A binder for this site on a response regulator from Fibrobacterota has a mixed surface to cover. A few exposed hydrophobic and aromatic side chains sit among acidic and basic ones, across helices and the adjoining loops and strand. Covering the greasy part means approaching those charges, which are costly to strip of water unless they get a partner in return.

Target sequence: MNTPPKILIIDDSHDALDMLEIMLYKEYDIMTSLNGFDGLKRAEEETPDLIITDIMMPVMDGIRLFNNLKKQSKTAHIPVIAVTSFLKKITRRSLRNIGFDAVISKPFDRKLILDTINKILLKAVPVETSNDGPQT

Starting nanobody (VHH): QVQLVESGGGLVQAGDSLRLSCAASGRTDGIRVLGWFRQAPGKERERVASILPSSGATDYADSVKGRFTISRDNAKRTLYLQMNTLKPEDTAVYYCAAFFNPILSYWGQGTQVTVSS

Computed backbone of the complex, before any changes:
């Protein structure tokens, strides 16, 4: 019995937060935030294992959020997946150059997000794990 | 502690419809996700449908999209799965599950659904 990885999802859309939670709840311990400022605070307090953030958010966008996360020792190690409704080749490349661990365009399916999370979480310990069934 | 009891399973013909019910009792406040899962003989348990009690948002396995509908009645603390256009590959034991978080979940005993050609 292992403690599931904790994932913080940051998006200003309630529908987007709901969709990601319902896709991921079985495999991961999900926390959500509606904005970048609350997301930073939650990341410091909860020290999640991975962060998923929208890029296009008011006031503090996902790039500013990423930069702030990387400036603090408590959160600098946390991998960050960027999600976005607009993804052109140059935009994806720019986000990867900034240092996001992955970039995913909306809309996406459950398999894509799960595979991406699993790949990132296993980088330090390269073991692939199937997550296609309940443990209870 | 939550208790879940499924009902409504049975033997039906391909193309038929069936409605499963899951009665929940005990401490049901705080449930984050409710879902239906199924396990066919010799296979691993798979997710069929999920619903967020807070918003009513739903998600479905690709194999059942357009044919199955998850819903709930908060007053009766009952979760439903309406299964239309049933196929032999839908044959399985169906389980209702309630998730407070990934490490705290409750499961029913299951109800058999058998779909013959």
């Amino acid at each position: 019995m292992n403690t599931p990885p904790k994932i913080l999802i940051i998006d200003d859309s309630h529908d987007a937060l709901d969709m990601l939670e319902i896709m991921l709840y079985k495999e991961y311990d999900i926390m959500t935030s509606l904005n970048g400022f609350d997301g930073l605070k939650r990341a410091e307090e909860e020290t999640p294992d991975l962060i998923i953030t929208d890029i296009m958010m008011p006031v503090m966008d996902g790039i500013r959020l990423f930069n702030n996360l990387k400036k603090q020792s408590k959160t600098a190690h946390i991998p960050v997946i960027a999600v976005t409704s607009f993804l052109k080749k140059i935009t994806r490349r720019s986000l990867r150059n900034i240092g996001f661990d992955a970039v995913i365009s909306k809309p996406f399916d459950r398999k894509l997000i799960l595979d991406t999370i699993n790949k990132i979480l296993l980088k330090a310990v390269p073991v692939e794990t199937s997550n296609d069934g309940p443990q209870t | 502690q939550v208790q879940l009891v499924e009902s409504g399973g049975g033997l039906v013909q391909a193309g038929d419809s069936l409605r499963l019910s899951c009665a929940a009792s005990g401490r049901t406040d705080g449930i984050r996700v409710l879902g239906w899962f199924r396990q066919a003989p010799g296979k691993e348990r798979e997710r069929v449908a999920s619903i967020l009690p807070s918003s009513g948002a739903t998600d479905y396995a690709d194999s059942v999209k357009g044919r199955f509908t998850i819903s709930r009645d908060n007053a009766k603390r009952t979760l439903y799965l309406q299964m239309n256009t049933l196929k032999p590959e839908d044959t399985a034991v169906y389980y209702c599950a309630a998730f407070f978080n990934p490490i705290l979940s409750y499961w029913g005993q299951g109800t058999q659904v058998t779909v013959s050609s």

Numbering runs sequentially along each chain, with no antibody scheme. Every structure and binding outcome here comes from computation, and nothing has been measured.

In the starting model, the binder's CDR2 lies against target D18, I22 and Y25, CDR1 meets E21 and Y25, and CDR3 reaches from Y25 and K26 to P4 and D29. This design is the first lead, and each mutant is made from the current lead.

## Mutant 1: positions 57 and 103

With A57T and I103R included, the binder is predicted to outbind the starting design. In CDR2, A57 only grazes target D18 and I22, whereas threonine packs on D18 and offers its carboxylate a hydrogen bond. In CDR3, R103 rests on target P4 as isoleucine did. The new hydrogen bond is a plausible cause, though the mutations are not separated. Both carry forward.

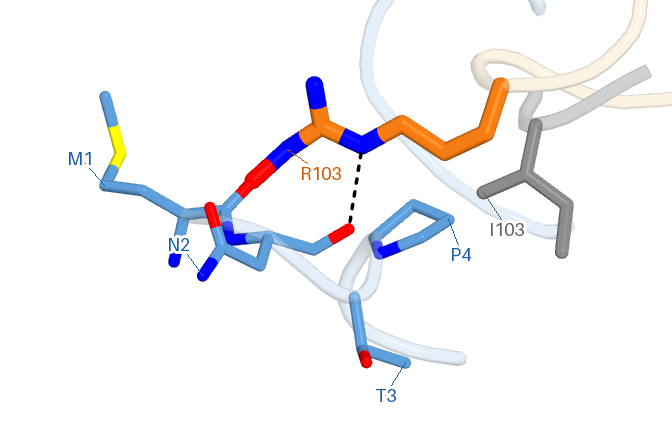
I103R near target M1, N2, T3 and P4, with the old side chain gray, the new one orange and target residues blue. Each close-up shows one of several predicted models, with close polar atoms joined by dashes; only those that persist from model to model count as bonds in the text.

## Mutant 2: positions 33, 50 and 51

For V33D, S50G and I51V, predicted binding deteriorates sharply, and no reliable pose emerges. In the lead, V33 in CDR1 and S50 in CDR2 both pack on target Y25, with S50 also hydrogen-bonding to it and touching I22. I51 is marginal. Putting a charge against the ring while deleting its hydrogen-bond partner probably spoils this patch. The lead stays.

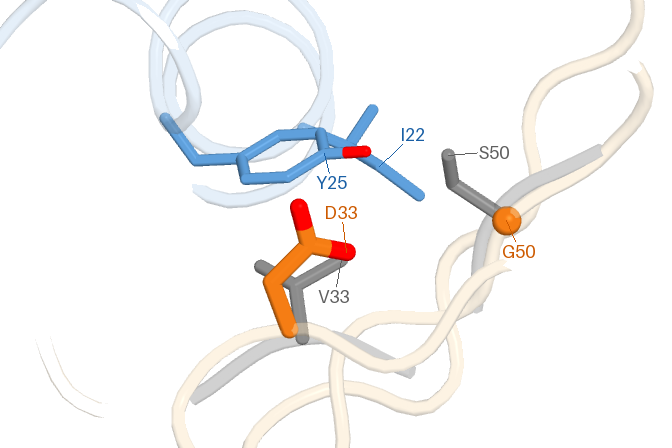
S50G and V33D overlaid on the earlier pose, beside target I22 and Y25.

## Mutant 3: positions 55 and 99

The S55L, F99M mutant is modelled as neither stronger nor weaker than the current lead, but it docks differently. Binder S55 hydrogen-bonded to target D18, while L55 packs on E27 and Y28. F99 lay on target Y25 and K26, while M99 meets A124 and P126 near the C-terminus. The tie therefore says little about how either suits the original site, and neither is kept.

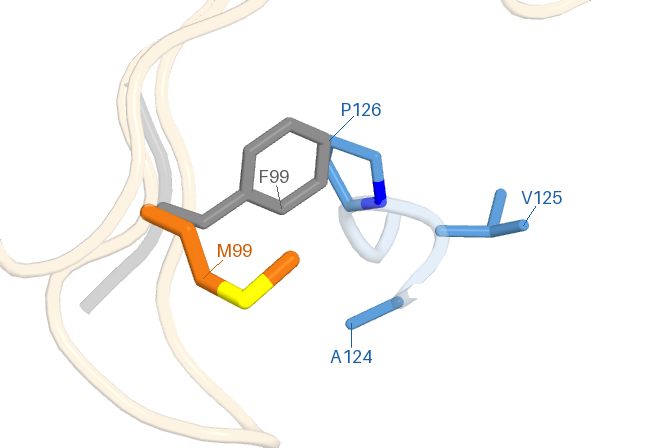
F99M near target A124, V125 and P126, with the old binder laid onto the new pose.

## Mutant 4: positions 55, 99 and 102

With S55R, F99Y and P102A, the binder likely ranks above the current lead. R55 replaces serine's hydrogen bond with salt bridges to target D15 and D18 and packs on H14, a natural match for this acidic stretch of helix. Y99 keeps the packing on target Y25 and K26. A102 stays on target P4 and Y28 and hydrogen-bonds to D29 through its backbone, perhaps because alanine has the amide hydrogen that proline lacks. Binder R103 also gains a salt bridge to target D29. All three carry forward, sharing the credit.

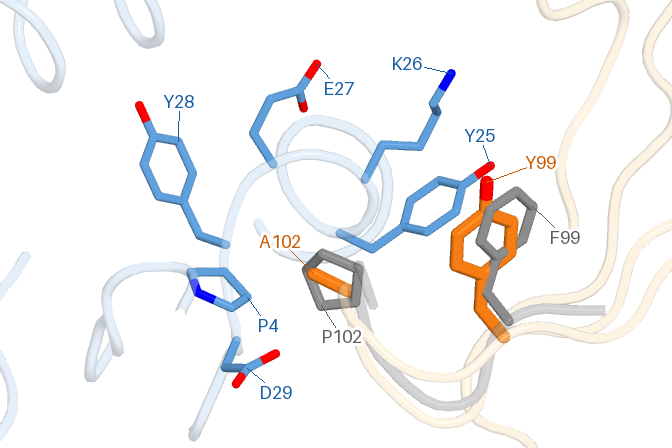
P102A and F99Y beside target P4 and Y25 through D29.

## Mutant 5: positions 51 and 55

Predicted binding with I51F and R55S worsens. Serine still hydrogen-bonds to target D18 but gives up the salt bridges and the H14 packing. F51 makes no lasting contact, and neighbouring S50 loses its hold on target I22 and Y25. Lost charge pairing and a disturbed CDR2 could both contribute, and the lead is unchanged.

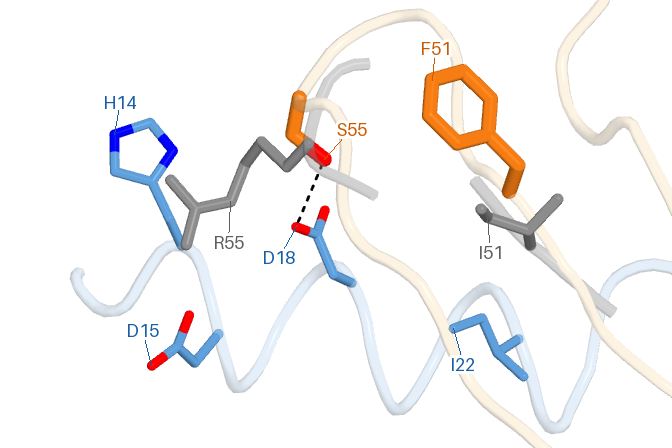
R55S and I51F near target H14, D15, D18 and I22.

## Mutant 6: positions 32 and 101

Carrying R32W and N101F, the binder is expected to associate far less readily, and it has no convincing pose. R32 in CDR1 had a salt bridge to target E21, and N101 in CDR3 brushed target D29. Large aromatics cannot pair with either carboxylate and may crowd them. Both are dropped.

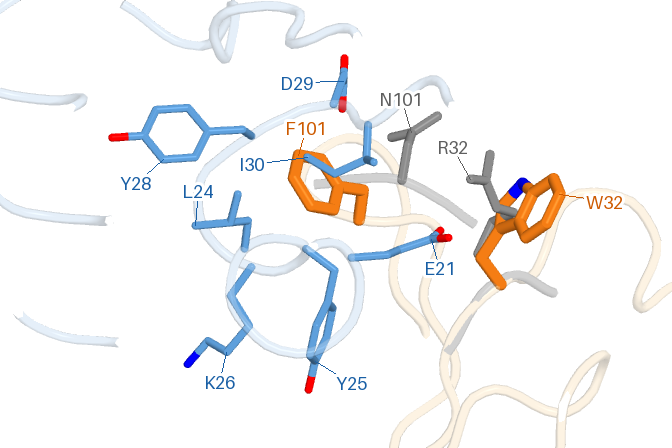
R32W and N101F overlaid on the earlier pose, near target E21, Y25 and D29.

## Mutant 7: positions 50, 55 and 102

With S50Y, R55L and A102I present, the binder is predicted to underperform the current lead badly, with no dependable placement. Small S50 and A102 sat directly against the target, at I22/Y25 and P4/Y28 respectively, so larger replacements may not fit. Leucine also removes the charge facing target D15 and D18. None is retained.

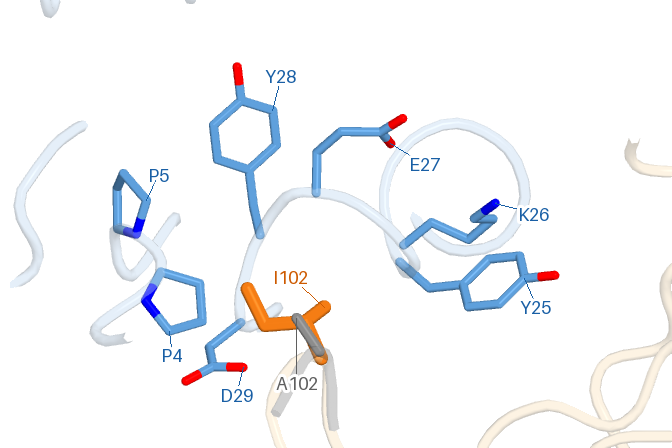
A102I overlaid on the earlier pose, near target P4, P5 and Y25 through D29.

## Mutant 8: positions 57, 102 and 103

For T57A, A102S and R103W, computed binding declines. Each keeps its packing, A57 on target D18, S102 on P4 and Y28, and W103 on P4. What disappears is polar: the hydrogen bond from binder 57 to target D18, and the backbone hydrogen bond from 102 and salt bridge from 103 to target D29. Covering these acids without pairing them seems insufficient, so the lead stands.

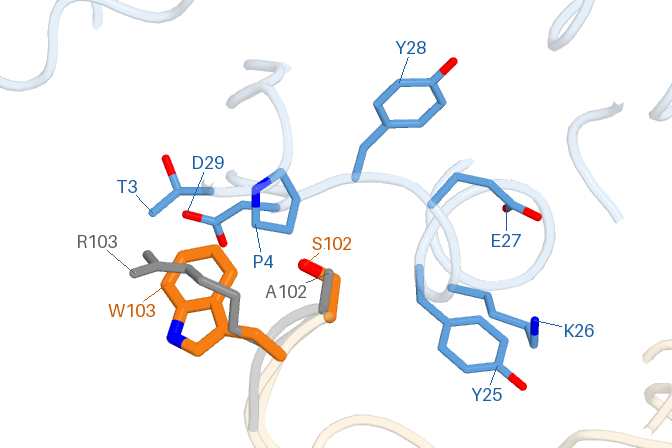
A102S and R103W near target T3, P4 and Y25 through D29.

## Mutant 9: positions 54 and 104

The S54G, L104N mutant is predicted to bind about as well as the current lead. Neither position, in CDR2 and CDR3 respectively, touches the target consistently before or after, which fits the tie. Neither mutation is adopted here.

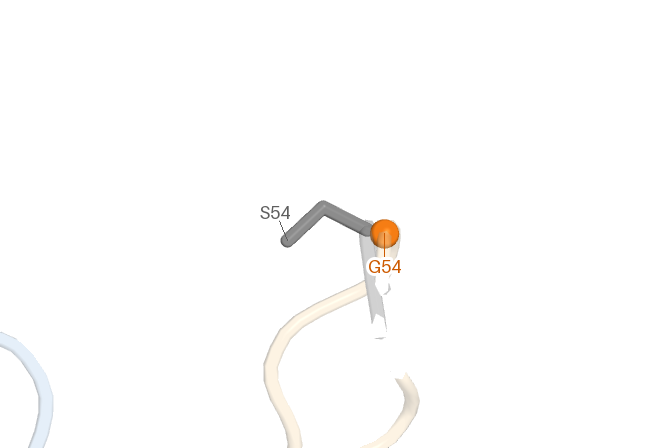
S54G, with no target residue close enough to draw.

## Mutant 10: positions 50, 58 and 99

With S50T, T58G and Y99W, the binder likely falls below the current lead. T50 only skims target I22 and Y25 and loses serine's hydrogen bond, suggesting that even an extra methyl is awkward here. Position 58 stays marginal. W99 still packs on target Y25 and K26, but framework F37 loses K26, possibly displaced by the larger ring. The lead remains.

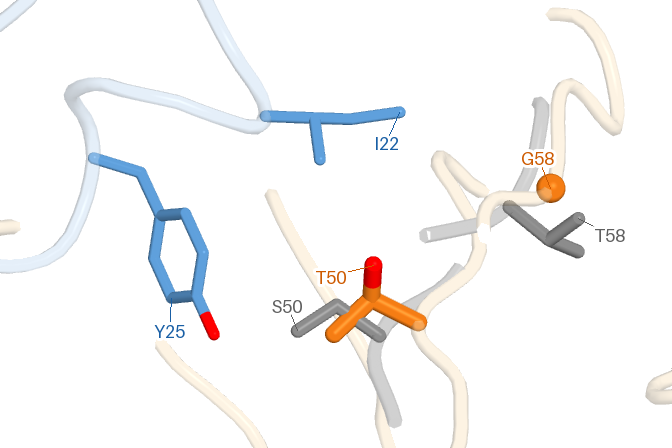
S50T and T58G beside target I22 and Y25.

## Mutant 11: positions 59, 99 and 101

Modelled binding with D59P, Y99V and N101T drops steeply, leaving no trustworthy pose. Binder D59 had packed on target I22, and proline may distort the backbone there. Valine lacks the broad ring that covered target Y25 and K26, while N101 had only a slight contact to lose. All are discarded.

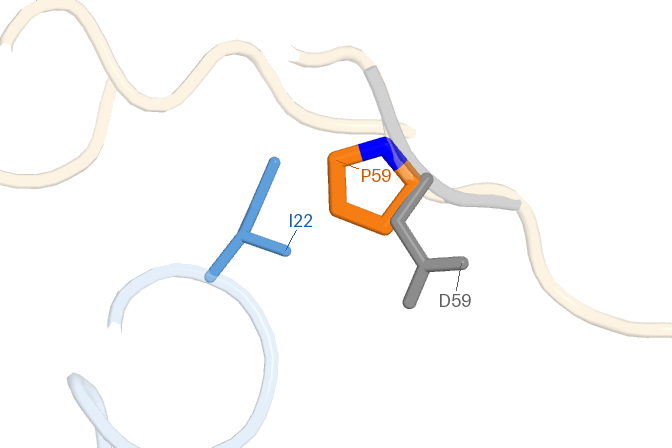
D59P overlaid on the earlier pose, beside target I22.

## Mutant 12: positions 52 and 58

The L52V, T58W mutant is expected to bind much less readily than the current lead. V52 still packs on target D18 and I22, W58 hardly reaches M19 and I22, and A102 picks up E27. However, binder S50 loses both its packing and its hydrogen bond with target Y25. The harm may thus be indirect, through a shifted CDR2. The lead is kept.

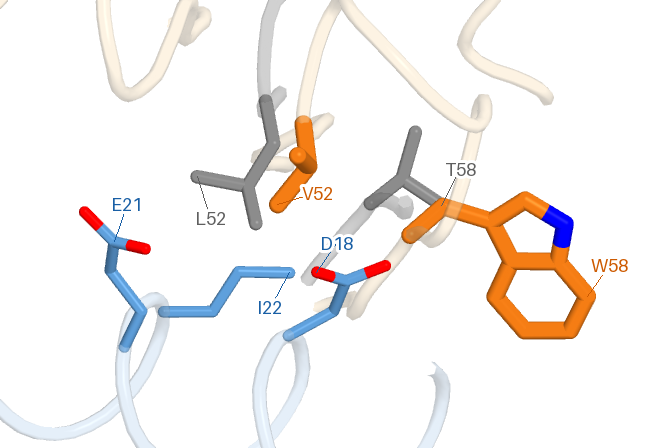
L52V and T58W near target D18, E21 and I22.

## Mutant 13: positions 52, 58 and 102

With L52Y, T58V and A102K included, the binder is predicted to trail the current lead by far, and its placement is uncertain. Tyrosine may be too large where L52 met target D18 and I22, as may lysine where A102 met P4 and Y28. T58 contributed little direct contact. Nothing carries forward.

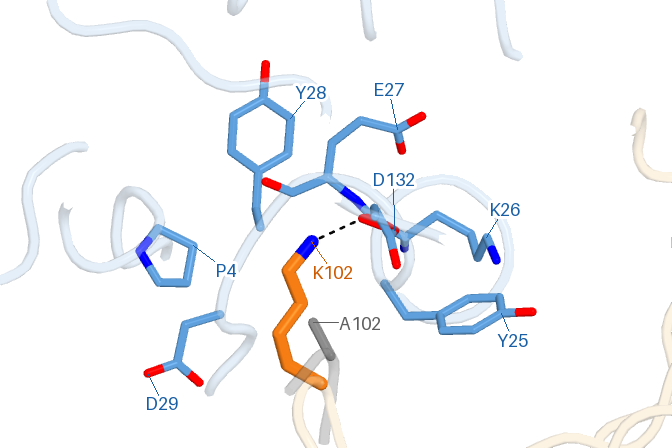
A102K near target P4, Y25 through D29, and D132.

## Mutant 14: positions 57 and 99

For T57Q and Y99D, predicted binding deteriorates severely, without a credible pose. Glutamine may overshoot threonine's hydrogen bond to target D18. Aspartate could in principle pair with target K26, but it removes the aromatic surface that lay on K26 and Y25. Both are rejected.

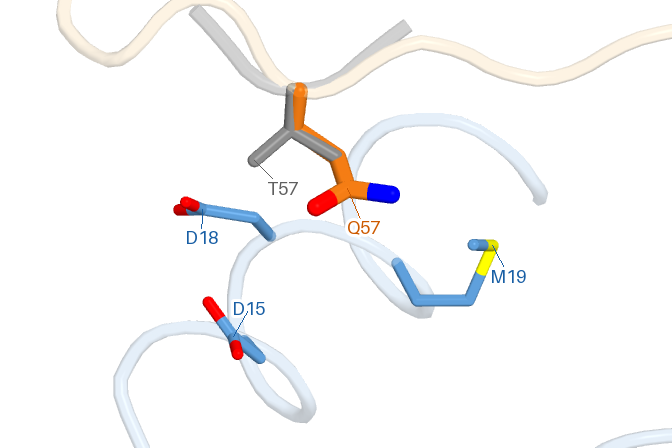
T57Q near target D15, D18 and M19.

## Mutant 15: positions 101 and 105

The N101S, S105P mutant is modelled as a stronger binder than the current lead. S101 hydrogen-bonds to target D29, which asparagine only brushed. P105 makes no regular contact, nor did serine, but it may stiffen CDR3. Binder R103 trades its salt bridge to target D29 for one to E27 and gains a backbone-to-backbone hydrogen bond with K26. L52 adds packing on target E21, and A102 on E27. The loop appears better seated, and both mutations carry forward.

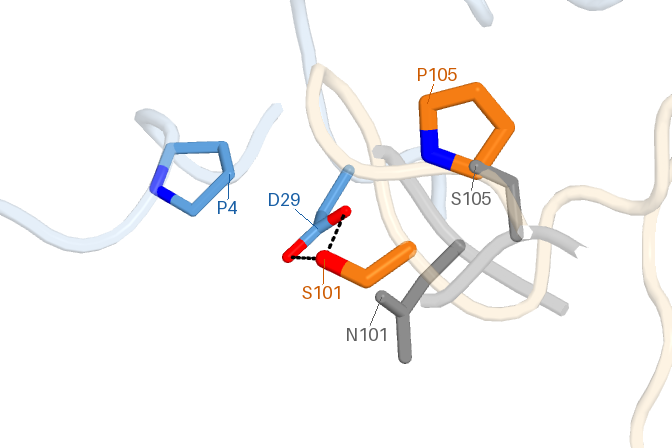
N101S and S105P near target P4 and D29.

## Mutant 16: positions 55 and 103

With R55S and R103L, the binder likely ranks far below the current lead. S55 keeps only a hydrogen bond to target D18. L103 packs on target T3 and P4, losing the E27 salt bridge and the hydrogen bonds to the K26 and E27 backbone. L52 also leaves target E21. Removing charge pairs at both ends of the interface is a reasonable explanation, and both arginines stay.

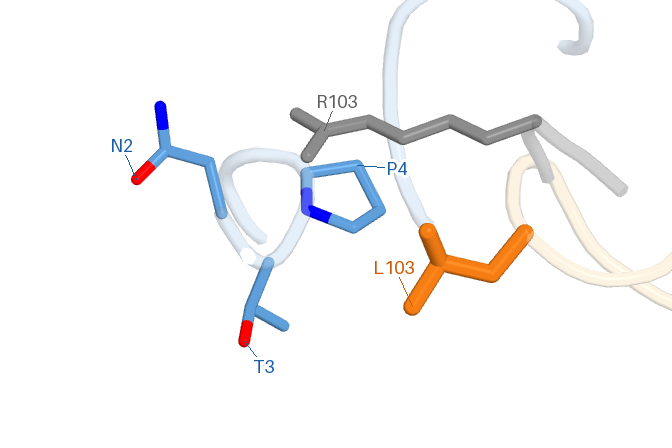
R103L near target N2, T3 and P4, with the old binder laid onto the new pose.

## Mutant 17: positions 29, 53 and 104

Predicted binding with the binder mutations D29F, P53A and L104N improves. None of the new residues contacts the target consistently, and of the old ones only L104 grazed it, at M1. The contacts do not explain this gain. All three carry forward.

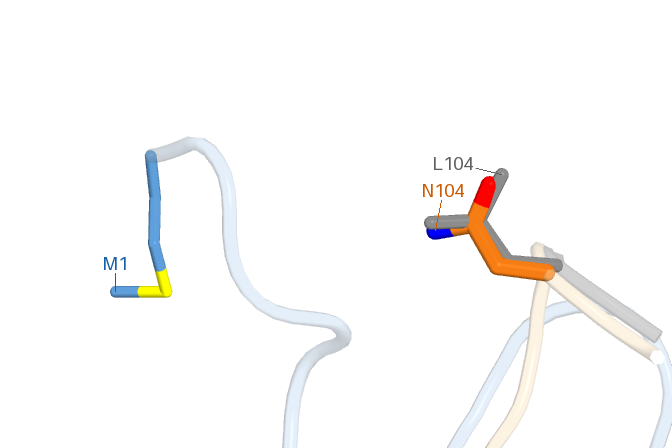
L104N near target M1.

## Mutant 18: positions 52, 55 and 59

Carrying L52E, R55K and D59N, the binder is expected to associate far less readily, and no reliable pose is found. Glutamate puts a negative charge where leucine packed on target D18, E21 and I22, probably repelling the acids. N59 cannot keep the salt bridge that D59 makes to target R110 in the current lead. K55 preserves the charge, and its own effect is unresolved. None is kept.

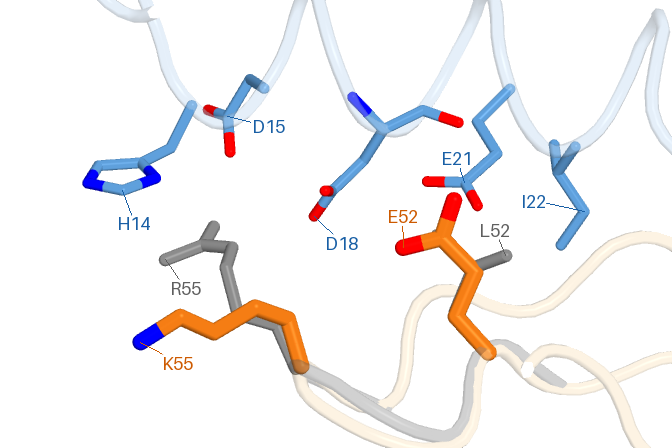
L52E and R55K overlaid on the earlier pose, near target H14, D15, D18, E21 and I22.

## What the target wants

The best design overall is mutant 17, which has a confidently modelled interface and is predicted to bind far better than the start. It carries D29F, P53A, S55R, A57T, F99Y, N101S, P102A, I103R, L104N and S105P.

Final sequence: QVQLVESGGGLVQAGDSLRLSCAASGRTFGIRVLGWFRQAPGKERERVASILASRGTTDYADSVKGRFTISRDNAKRTLYLQMNTLKPEDTAVYYCAAYFSARNPYWGQGTQVTVSS

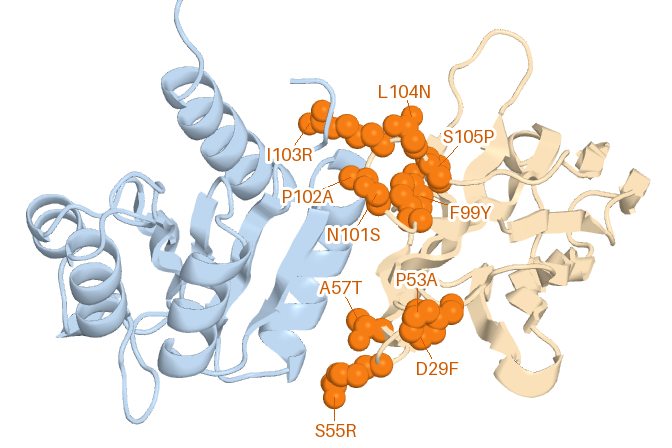
The final complex, with the target pale blue, the binder pale orange and side chains that differ from the start as orange spheres.

Since the mutations came in groups, preferences at single positions are inferences. At the centre, the predictions favor close packing on target I22, Y25 and K26: hydrophobic V33 and L52, a small hydroxyl at 50, and aromatics at 37 and 99. Around that, they favor a partner for each charge. Binder R32 pairs with target E21, R55 with D15 and D18, R103 with E27, and D59 with R110. Short polar T57 and S101 hydrogen-bond to target D18 and D29, and small A102 lets its backbone reach target D29.

The predictions argue against added bulk at binder 50, 52 and 102, acids at 33, 52 and 99, removal of the arginines, and CDR2 changes that pull S50 away from target Y25.